Redesigning a minibinder against a bacterial HIT domain-containing protein

The target is a bacterial HIT domain-containing protein, or possibly one domain of it: MPKIKKDCLICNRISLIKKGENPYFVIELKSSYVVLGDNQFYKGYTLVLSKIHSSELHLLPKSSKQTLLKEVSVIGEAVYKTFHPKKLNYELLGNEAEHVHWHIFPRYKNDPNPTMPVWIVDKSIRNSEKSIPTKGKLKEYKKRLLLTIKNIYQNNIS

The starting design is a 66-residue minibinder: SEAKIAQMKAIIGQMSPEDRAVVRQAIKDNDPEAAYSKVEEYAPDMPMSDSADGVLDYMRYVKANQ

A model of the two together, with the target as the first chain:
């Protein structure tokens, strides 16, 4: 069982998933939890959260690390197929929340500053109330992404 | 699984002829979202993950038996 760190935002999100209280939860994989981002300024913004609390990718156990990297790749494929962006940005950062997690940002032609990193857009704009999906839109995005993820795994088995 | 296929057959069996035709067309078109939407209408209390598994298993089953 992964350890829960009281002051870790990612561990807290995982705790909510385990309680059935995270409305952004999409699917549990072998080494990760997959959630949609709280704000959908970039439509289809998805996070892949390591089950194990670790401050660095290279500090994860080898088998967990290898599985997690494969899962990130599958989720990226699913996000691309579901939301049809021009490009994906895969970002493993962790300066604020150290617990290993990826941001997967779909990028579109009409983004503000489409050739620049997401983070140059003012946080107040990215996290604005308009960027919070409605309950119906969130359900739609979760359903479409979940079906796509499961379809990819089902095809890889056969 | 056999259990998931039986569950899907029961749900589809409760559908109107019109809705069964929608599901049949969705399978033909390889459109799991369209099939899922009809299953959700008839089994709204089924967890999303179970519905997704059921729909995909059922579509694979139908293709294998053609």
């Amino acid at each position: 069982m992964p350890k829960i760190k009281k002051d870790c935002l990612i561990c807290n999100r995982i705790s909510l998933i385990k309680k059935g209280e995270n409305p952004y939860f999409v699917i549990e994989l072998k080494s990760s939890y997959v959630v949609l981002g709280d704000n959908q300024f970039y439509k289809g913004y998805t996070l892949v959260l390591s089950k194990i609390h670790s401050s660095e990718l290279h500090l994860l156990p080898k088998s967990s690390k290898q599985t997690l990297l494969k899962e990130v790749s599958v989720i990226g494929e699913a996000v691309y197929k579901t939301f049809h962006p021009k490009k994906l940005n895969y970002e493993l950062l962790g300066n604020e929340a150290e617990h290993v997690h990826w941001h997967i940002f779909p990028r579109y032609k009409n983004d503000p500053n489409p050739t620049m990193p997401v983070w140059i857009v003012d946080k107040s704009i990215r996290n604005s109330e308009k960027s919070i999906p409605t309950k119906g839109k969130l359900k739609e995005y979760k359903k479409r992404l979940l079906l796509t993820i499961k379809n990819i795994y089902q095809n890889n088995i056969s | 699984s056999e259990a998931k296929i039986a569950q899907m057959k029961a749900i589809i069996g409760q559908m109107s002829p019109e809705d069964r035709a929608v599901v049949r067309q969705a399978i033909k078109d390889n459109d799991p979202e369209a099939a899922y939407s009809k299953v959700e209408e008839y089994a709204p209390d089924m967890p999303m993950s179970d519905s997704a598994d059921g729909v995909l298993d059922y579509m694979r089953y139908v293709k294998a038996n053609q």

The site centres on a helical stretch of the target, where Leu146 and Leu147 lie among the positively charged Lys139, Lys142, Lys143, Arg144 and Lys150, followed by Asn151 and Gln154. The binder meets it with helices 3 and 4. All structures here are computed, and the effect of each substitution is inferred from the modelled interface rather than measured. Each round alters the working design, meaning the best one so far.

1. What happens with Tyr36Ile in binder helix 3 and Arg60His in helix 4? Predicted binding is greatly reduced. Tyr36 normally rests against target Lys143 and Leu147, and Arg60 hydrogen-bonds to the backbone of target Gln154. Shorter side chains may not reach these partners, but the variant cannot be placed reliably enough to tell.

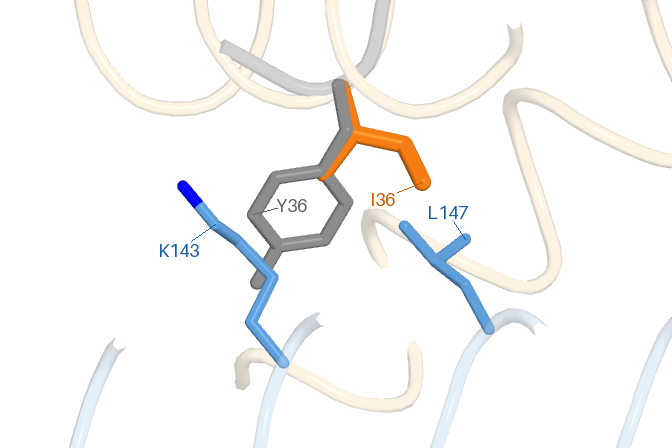
Tyr36Ile overlaid on the earlier pose near target Lys143 and Leu147, with the old side chain gray, the new one orange and target residues blue. Dashes in these pictures mark polar contacts in a single prediction; the text counts only contacts that most of the models share.

2. How do Glu40Asp in helix 3 and Ala52Val, Asp53Glu and Leu56His in helix 4 fare? They are predicted to destabilize the complex severely. Binder Ala52 and Leu56 ordinarily cover the target's leucine patch and Lys150. The new arrangement is uncertain, but valine may crowd this patch and histidine may be too polar for it. The acidic swaps keep their charge while changing their reach.

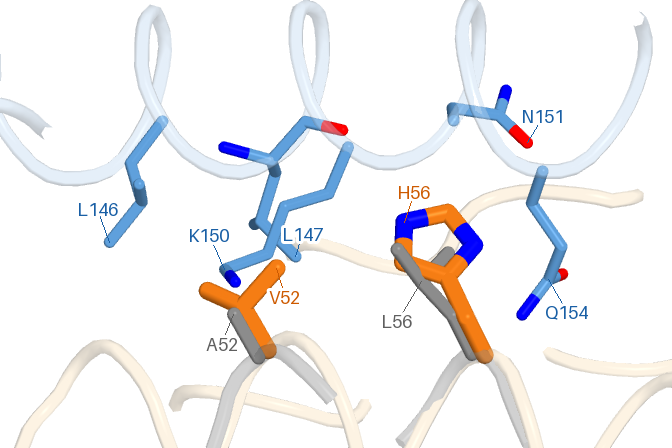
Leu56His and Ala52Val overlaid on the earlier pose near target Leu146, Leu147, Lys150 and Asn151.

3. What about Glu33Asn, Glu40Leu, Asp57Gln and Arg60His, spread over both helices? Predicted binding falls sharply, leaving no dependable model of the complex. Binder Glu33 had a salt bridge to target Arg144, and Glu40 to target Lys139 and Lys143. Removing acids opposite so positive a surface is a plausible cause.

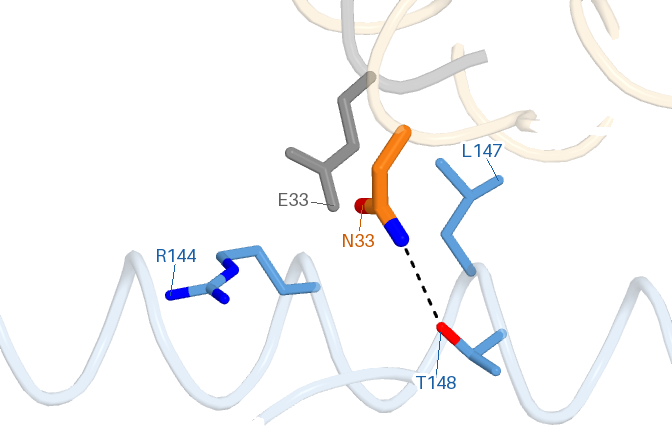
Glu33Asn beside target Arg144, Leu147 and Thr148.

4. What follows from Tyr36Trp in helix 3 with Asp53Gln in helix 4? The pair strongly reduces predicted binding. Glutamine cannot reproduce the salt bridge from Asp53 to target Lys150, and tryptophan may fit poorly against target Lys143 and Leu147. With the binder's placement unresolved, either could be responsible.

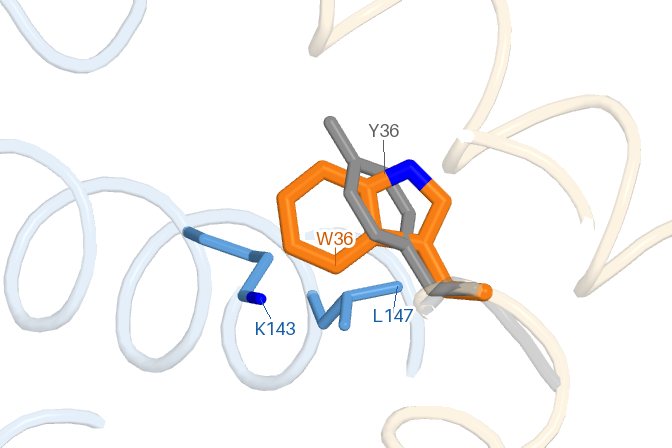
Tyr36Trp overlaid on the earlier pose near target Lys143 and Leu147.

5. How does the design respond to Glu33Asn, Glu40Met, Gly54Ala and Arg60Val? Predicted binding is reduced, so the starting sequence remains the working design. Helix 3 again loses the acids that pair with target Arg144, Lys139 and Lys143, which may explain the decline. Binder Gly54 had no lasting contact to lose, and the new contacts are uncertain.

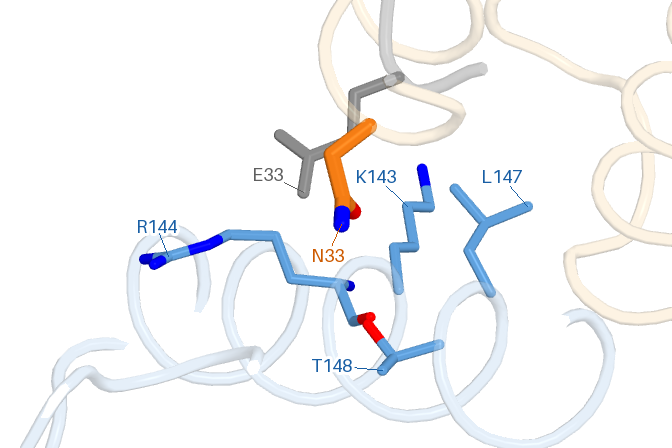
Glu33Asn beside target Lys143, Arg144 and Leu147.

6. What do Glu33Val and Ser37Asp in helix 3, Pro47Asp in the loop and Ser49His in helix 4 do? They greatly improve predicted binding, and all four enter the working design. Where Ser49 hydrogen-bonded to target Lys150, His49 bonds to the backbone of Val26 in a target strand and nestles against target Ile27, Leu146 and Lys150. Asp37 forms a salt bridge with target Lys143, which serine only grazed. Val33 gives up the salt bridge to target Arg144 but lies against both that residue and Leu147, while Asp47 makes no steady contact. The wider footprint and new charge pair probably help, though no substitution is tested alone.

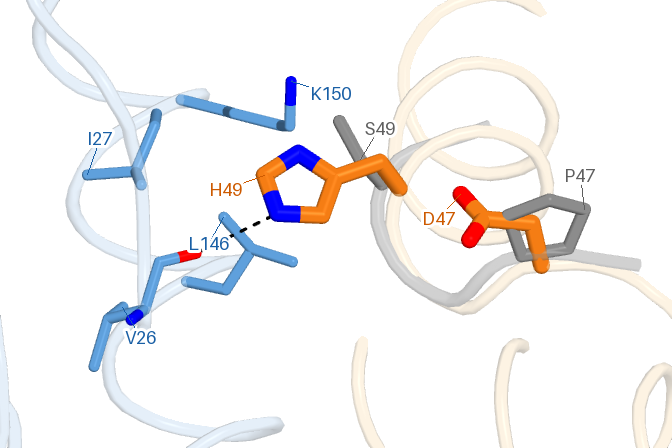
Ser49His and Pro47Asp, with target Val26, Ile27, Leu146 and Lys150.

7. Where do Asp37Ser, Glu40Arg and Arg60Tyr take this design? Predicted binding drops steeply, and the binder has no clear placement. Serine forfeits the salt bridge to target Lys143, and tyrosine replaces the arginine that bonded to target Gln154. Arg40 puts a positive charge where glutamate paired with target Lys139, probably causing repulsion.

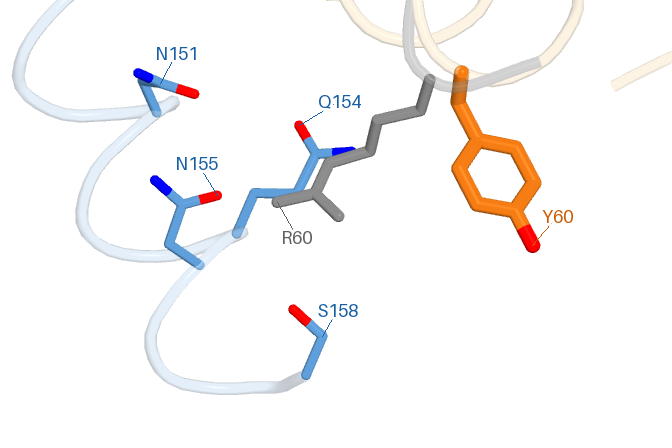
Arg60Tyr beside target Asn151, Gln154, Asn155 and Ser158.

8. What is the effect of Tyr36Thr, Asp57Gln and Arg60Val? The complex is predicted to be far less stable. Threonine offers much less surface than tyrosine to target Lys143 and Leu147, and the other substitutions replace the hydrogen-bond partners of target Gln154. Either change could matter, as the new geometry is unreliable.

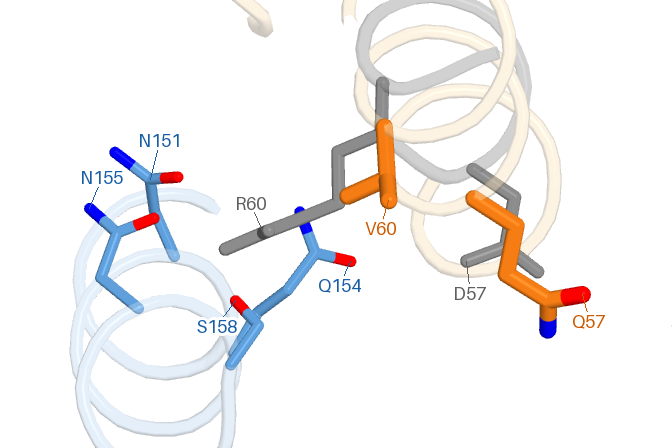
Arg60Val and Asp57Gln beside target Asn151, Gln154 and Asn155.

9. What if Val33Glu, Asp37Ser and His49Ser restore three starting residues? Predicted binding is heavily reduced, with no trustworthy pose. Only Asp47 remains from round 6, so that loop substitution appears insufficient by itself. The earlier gain probably depends on one or more of binder Val33, Asp37 and His49.

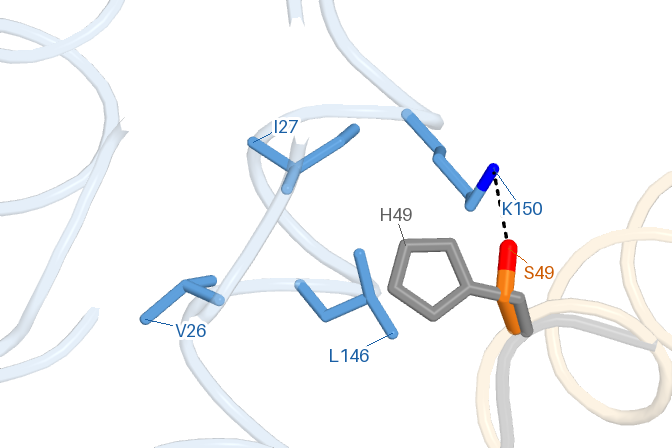
His49Ser beside target Val26, Ile27, Leu146 and Lys150.

10. How do Val33Pro and Glu40Gln in helix 3 combine with Asp53Leu and Leu56Asn in helix 4? Together they are predicted to destabilize the complex greatly. The acids that paired with target Lys139 and Lys150 are gone, and a polar amide replaces the leucine against target Leu147. Proline might also disturb its helix, though the model is too uncertain to say.

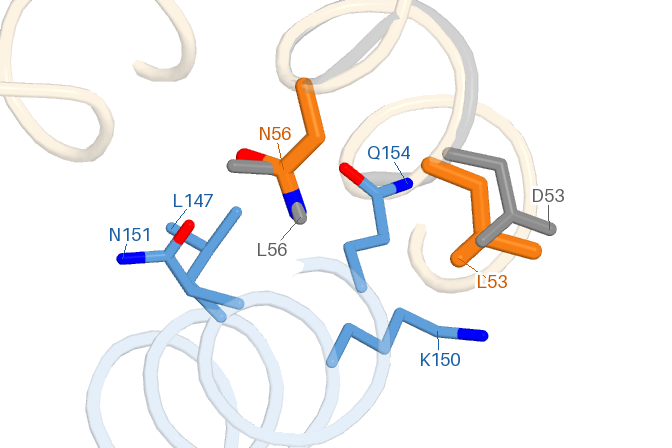
Leu56Asn and Asp53Leu overlaid on the earlier pose near target Leu147, Lys150 and Asn151.

11. What comes of Ile5Lys and Gln14Lys in helix 1, together with Val33Asn and Leu56His? A large loss of predicted binding follows, and no settled pose emerges. Binder Val33 and Leu56 both touched target Leu147, so polar replacements may cover it poorly. The helix 1 positions had no steady contacts, although added lysines could affect the fold or overall charge.

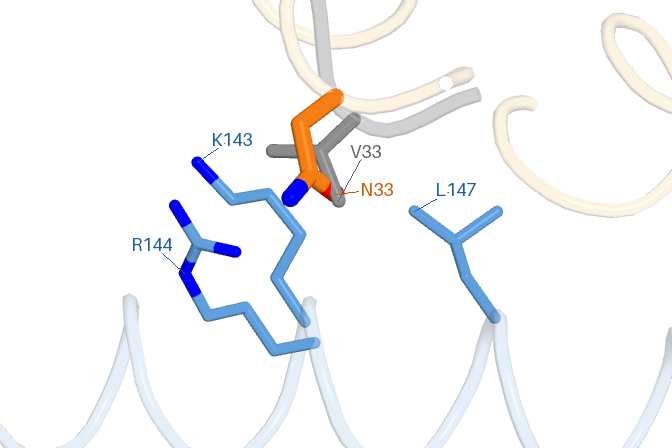
Val33Asn overlaid on the earlier pose near target Lys143, Arg144 and Leu147.

12. What happens when Gln7Lys in helix 1 joins Val33Phe, Tyr36Phe and Arg60Val? Predicted binding is reduced. Both phenylalanines keep their predecessors' partners, and Lys7 makes no lasting contact. Binder Pro32 now meets target Leu147, and Glu40 regains its salt bridge to target Lys143. Val60, however, only brushes target Gln154. That lost packing, or the missing tyrosine hydroxyl, may outweigh the additions.

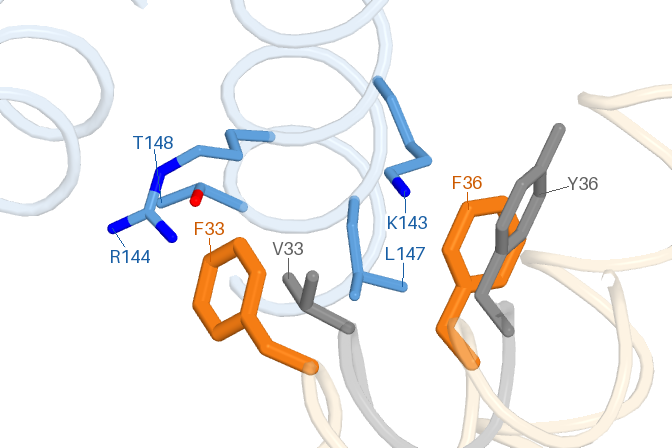
Val33Phe and Tyr36Phe beside target Lys143, Arg144 and Leu147.

13. How does the interface take Tyr36Gln, Met48Phe and Ala52Ser? Predicted binding is much weaker, and the new contacts cannot be trusted. Glutamine and serine bring polar groups to positions that faced target Leu147. A rigid ring may also fit less well than flexible Met48 among target Lys139, Lys143 and Leu146.

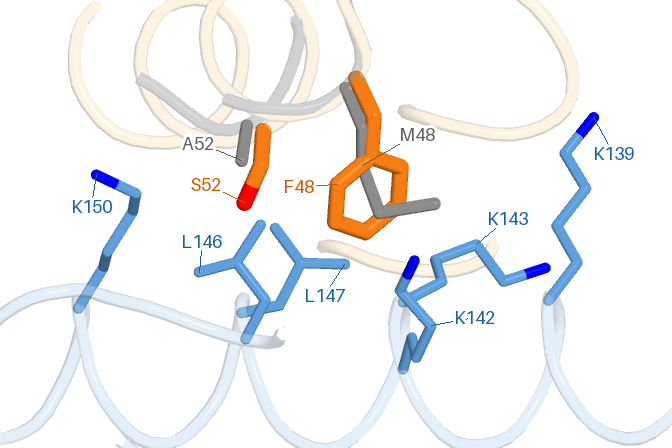
Met48Phe and Ala52Ser overlaid on the earlier pose near target Lys143, Leu146, Leu147 and Lys150.

14. What about Pro32Glu in helix 3 with Met48Gln, Leu56Met and Arg60Gln in helix 4? These sharply reduce predicted binding and leave the pose in doubt. Pro32 only skimmed target Leu147, whereas Met48 lay against target Leu146, Leu56 against Leu147 and Arg60 against Gln154. Disturbing that row of helix 4 contacts seems the likelier cause.

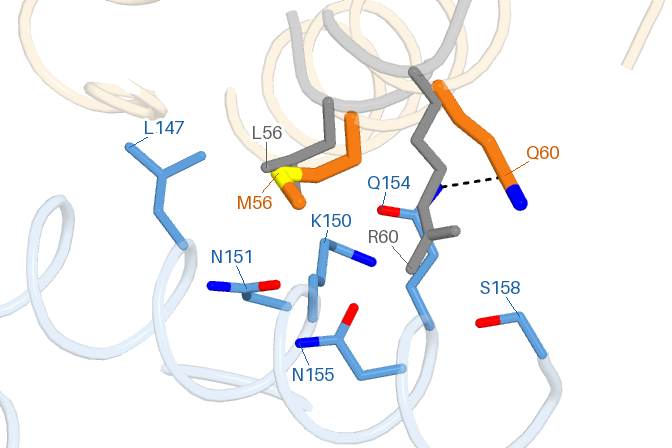
Leu56Met and Arg60Gln beside target Leu147, Lys150, Asn151 and Gln154.

15. What results from Pro32Ser plus three aromatics in helix 4, Asp53Tyr, Leu56Phe and Asp57Tyr? The set is predicted to destabilize the complex strongly. It removes the aspartates that formed a salt bridge with target Lys150 and a hydrogen bond with target Gln154. The rings may also crowd the interface, but no reliable structure confirms this.

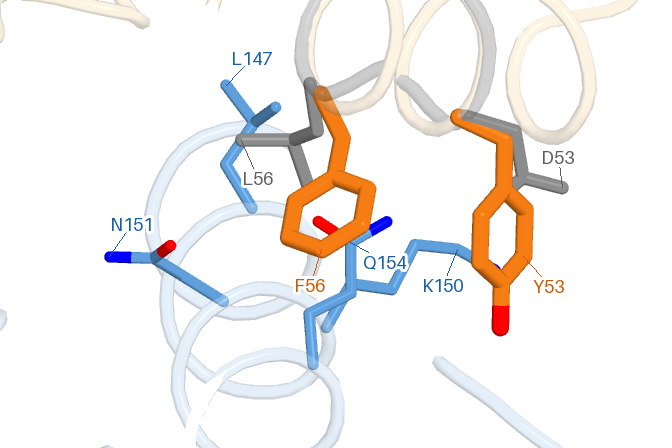
Leu56Phe and Asp53Tyr overlaid on the earlier pose near target Leu147, Lys150 and Gln154.

16. How do Ala35Phe in helix 3 and Arg60Lys in helix 4 fare? Predicted binding is improved, and both are carried forward. Lys60 still lies against target Gln154 but lacks arginine's hydrogen bond to its backbone, and binder Val33 loses touch with target Leu147. Position 35 has no steady target contact before or after, so the contacts do not explain the gain.

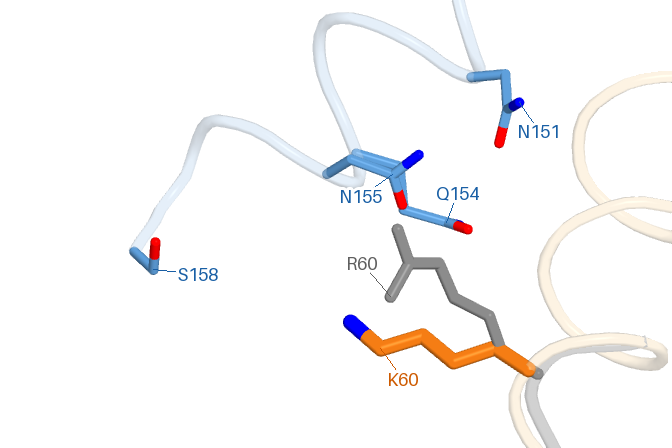
Arg60Lys beside target Asn151, Gln154, Asn155 and Ser158.

17. What do Gly13Glu in helix 1 and Ser51Leu and Tyr61Glu in helix 4 do? They are predicted to stabilize the complex, and all three join the working design. None of these positions consistently touches the target, before or after. The effect may be indirect: glutamate and leucine favor helices more than glycine and serine do, and extra negative charge could suit this positive site.

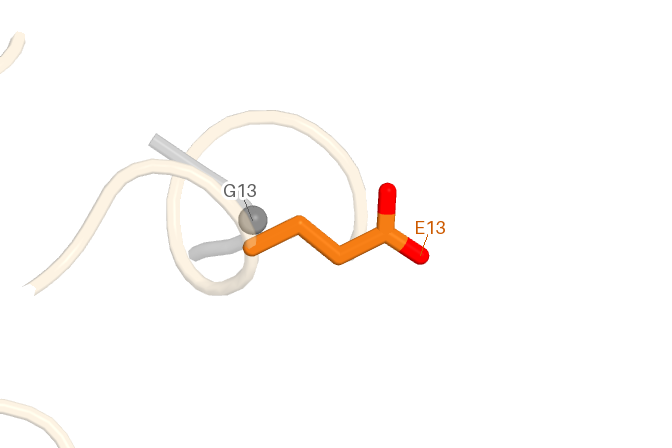
Gly13Glu, with no target residue near enough to be drawn.

18. What follows from the neighbouring substitutions Tyr36Val and Asp37Glu in helix 3? Predicted binding is greatly reduced. Val36 still touches target Lys143 and Leu147, and Glu37 keeps the salt bridge to Lys143 without aspartate's close approach to the like-charged target Glu140. Binder Glu40 gains a bridge to target Lys143, while Met48 loses target Lys142. These modest shifts hardly explain the drop, though valine may cover the same partners less fully than a ring.

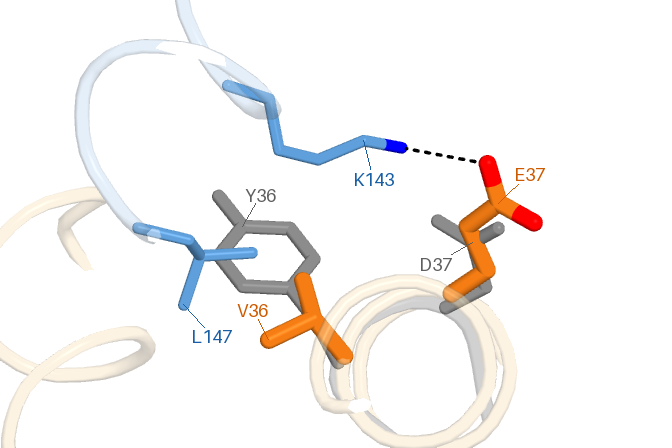
Tyr36Val and Asp37Glu beside target Lys143 and Leu147.

19. What happens with Pro32Val in helix 3 and His49Tyr in helix 4? Predicted binding falls steeply, and the working design stands. Val32 makes fuller contact with target Leu147. Tyr49 keeps the hydrogen bond to the backbone of target Val26 and rests on Val26 and Leu146, but loses target Ile27 and Lys150. Binder Ala52 also parts from both target leucines, suggesting that the pair unseats helix 4.

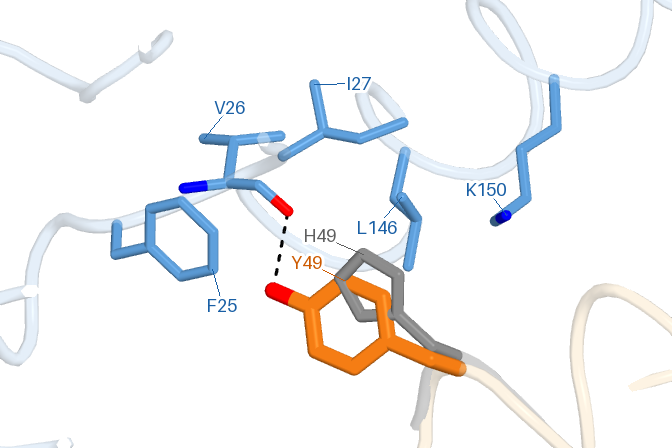
His49Tyr beside target Phe25, Val26, Ile27, Leu146 and Lys150.

The best design combines rounds 6, 16 and 17, and its predicted binding is greatly improved over the start, with a confidently modelled interface: SEAKIAQMKAIIEQMSPEDRAVVRQAIKDNDPVAFYDKVEEYAPDMDMHDLADGVLDYMKEVKANQ

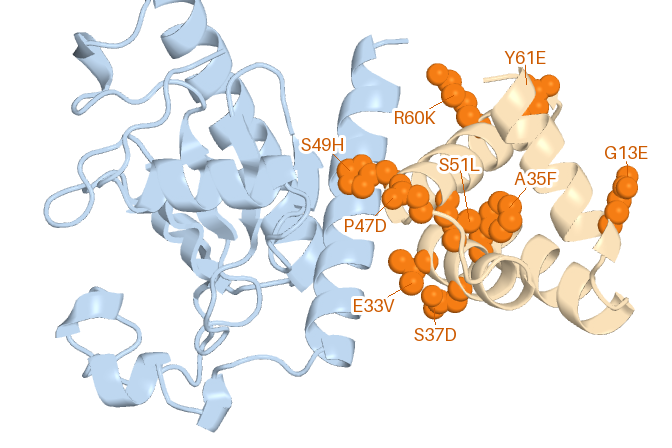
The final complex, with the target pale blue, the binder pale orange and side chains that differ from the start as orange spheres.

The predictions favor a binder that covers target Leu146, Leu147 and the neighbouring lysine stems with a fitted, largely nonpolar surface: aromatic Tyr36, flexible Met48, small Ala52 and aliphatic Leu56. Binder Val33 rests against target Arg144, and His49 extends the interface to the target strand at Val26 and Ile27. Around this core, the favored designs carry acids at binder positions 37, 40 and 53, opposite target Lys143, Lys139 and Lys150. Binder Asp57 and a long side chain at 60, lysine or arginine, meet target Gln154. Helix-favoring and acidic residues outside the interface may add to predicted binding.

The predictions disfavor removing or reversing the charges at binder positions 37, 40 and 53, shrinking Tyr36, making the core polar, or placing larger rings at 48, 49, 53 and 56. Because every round changes several residues, these preferences are inferred from combinations and are less certain for any single position.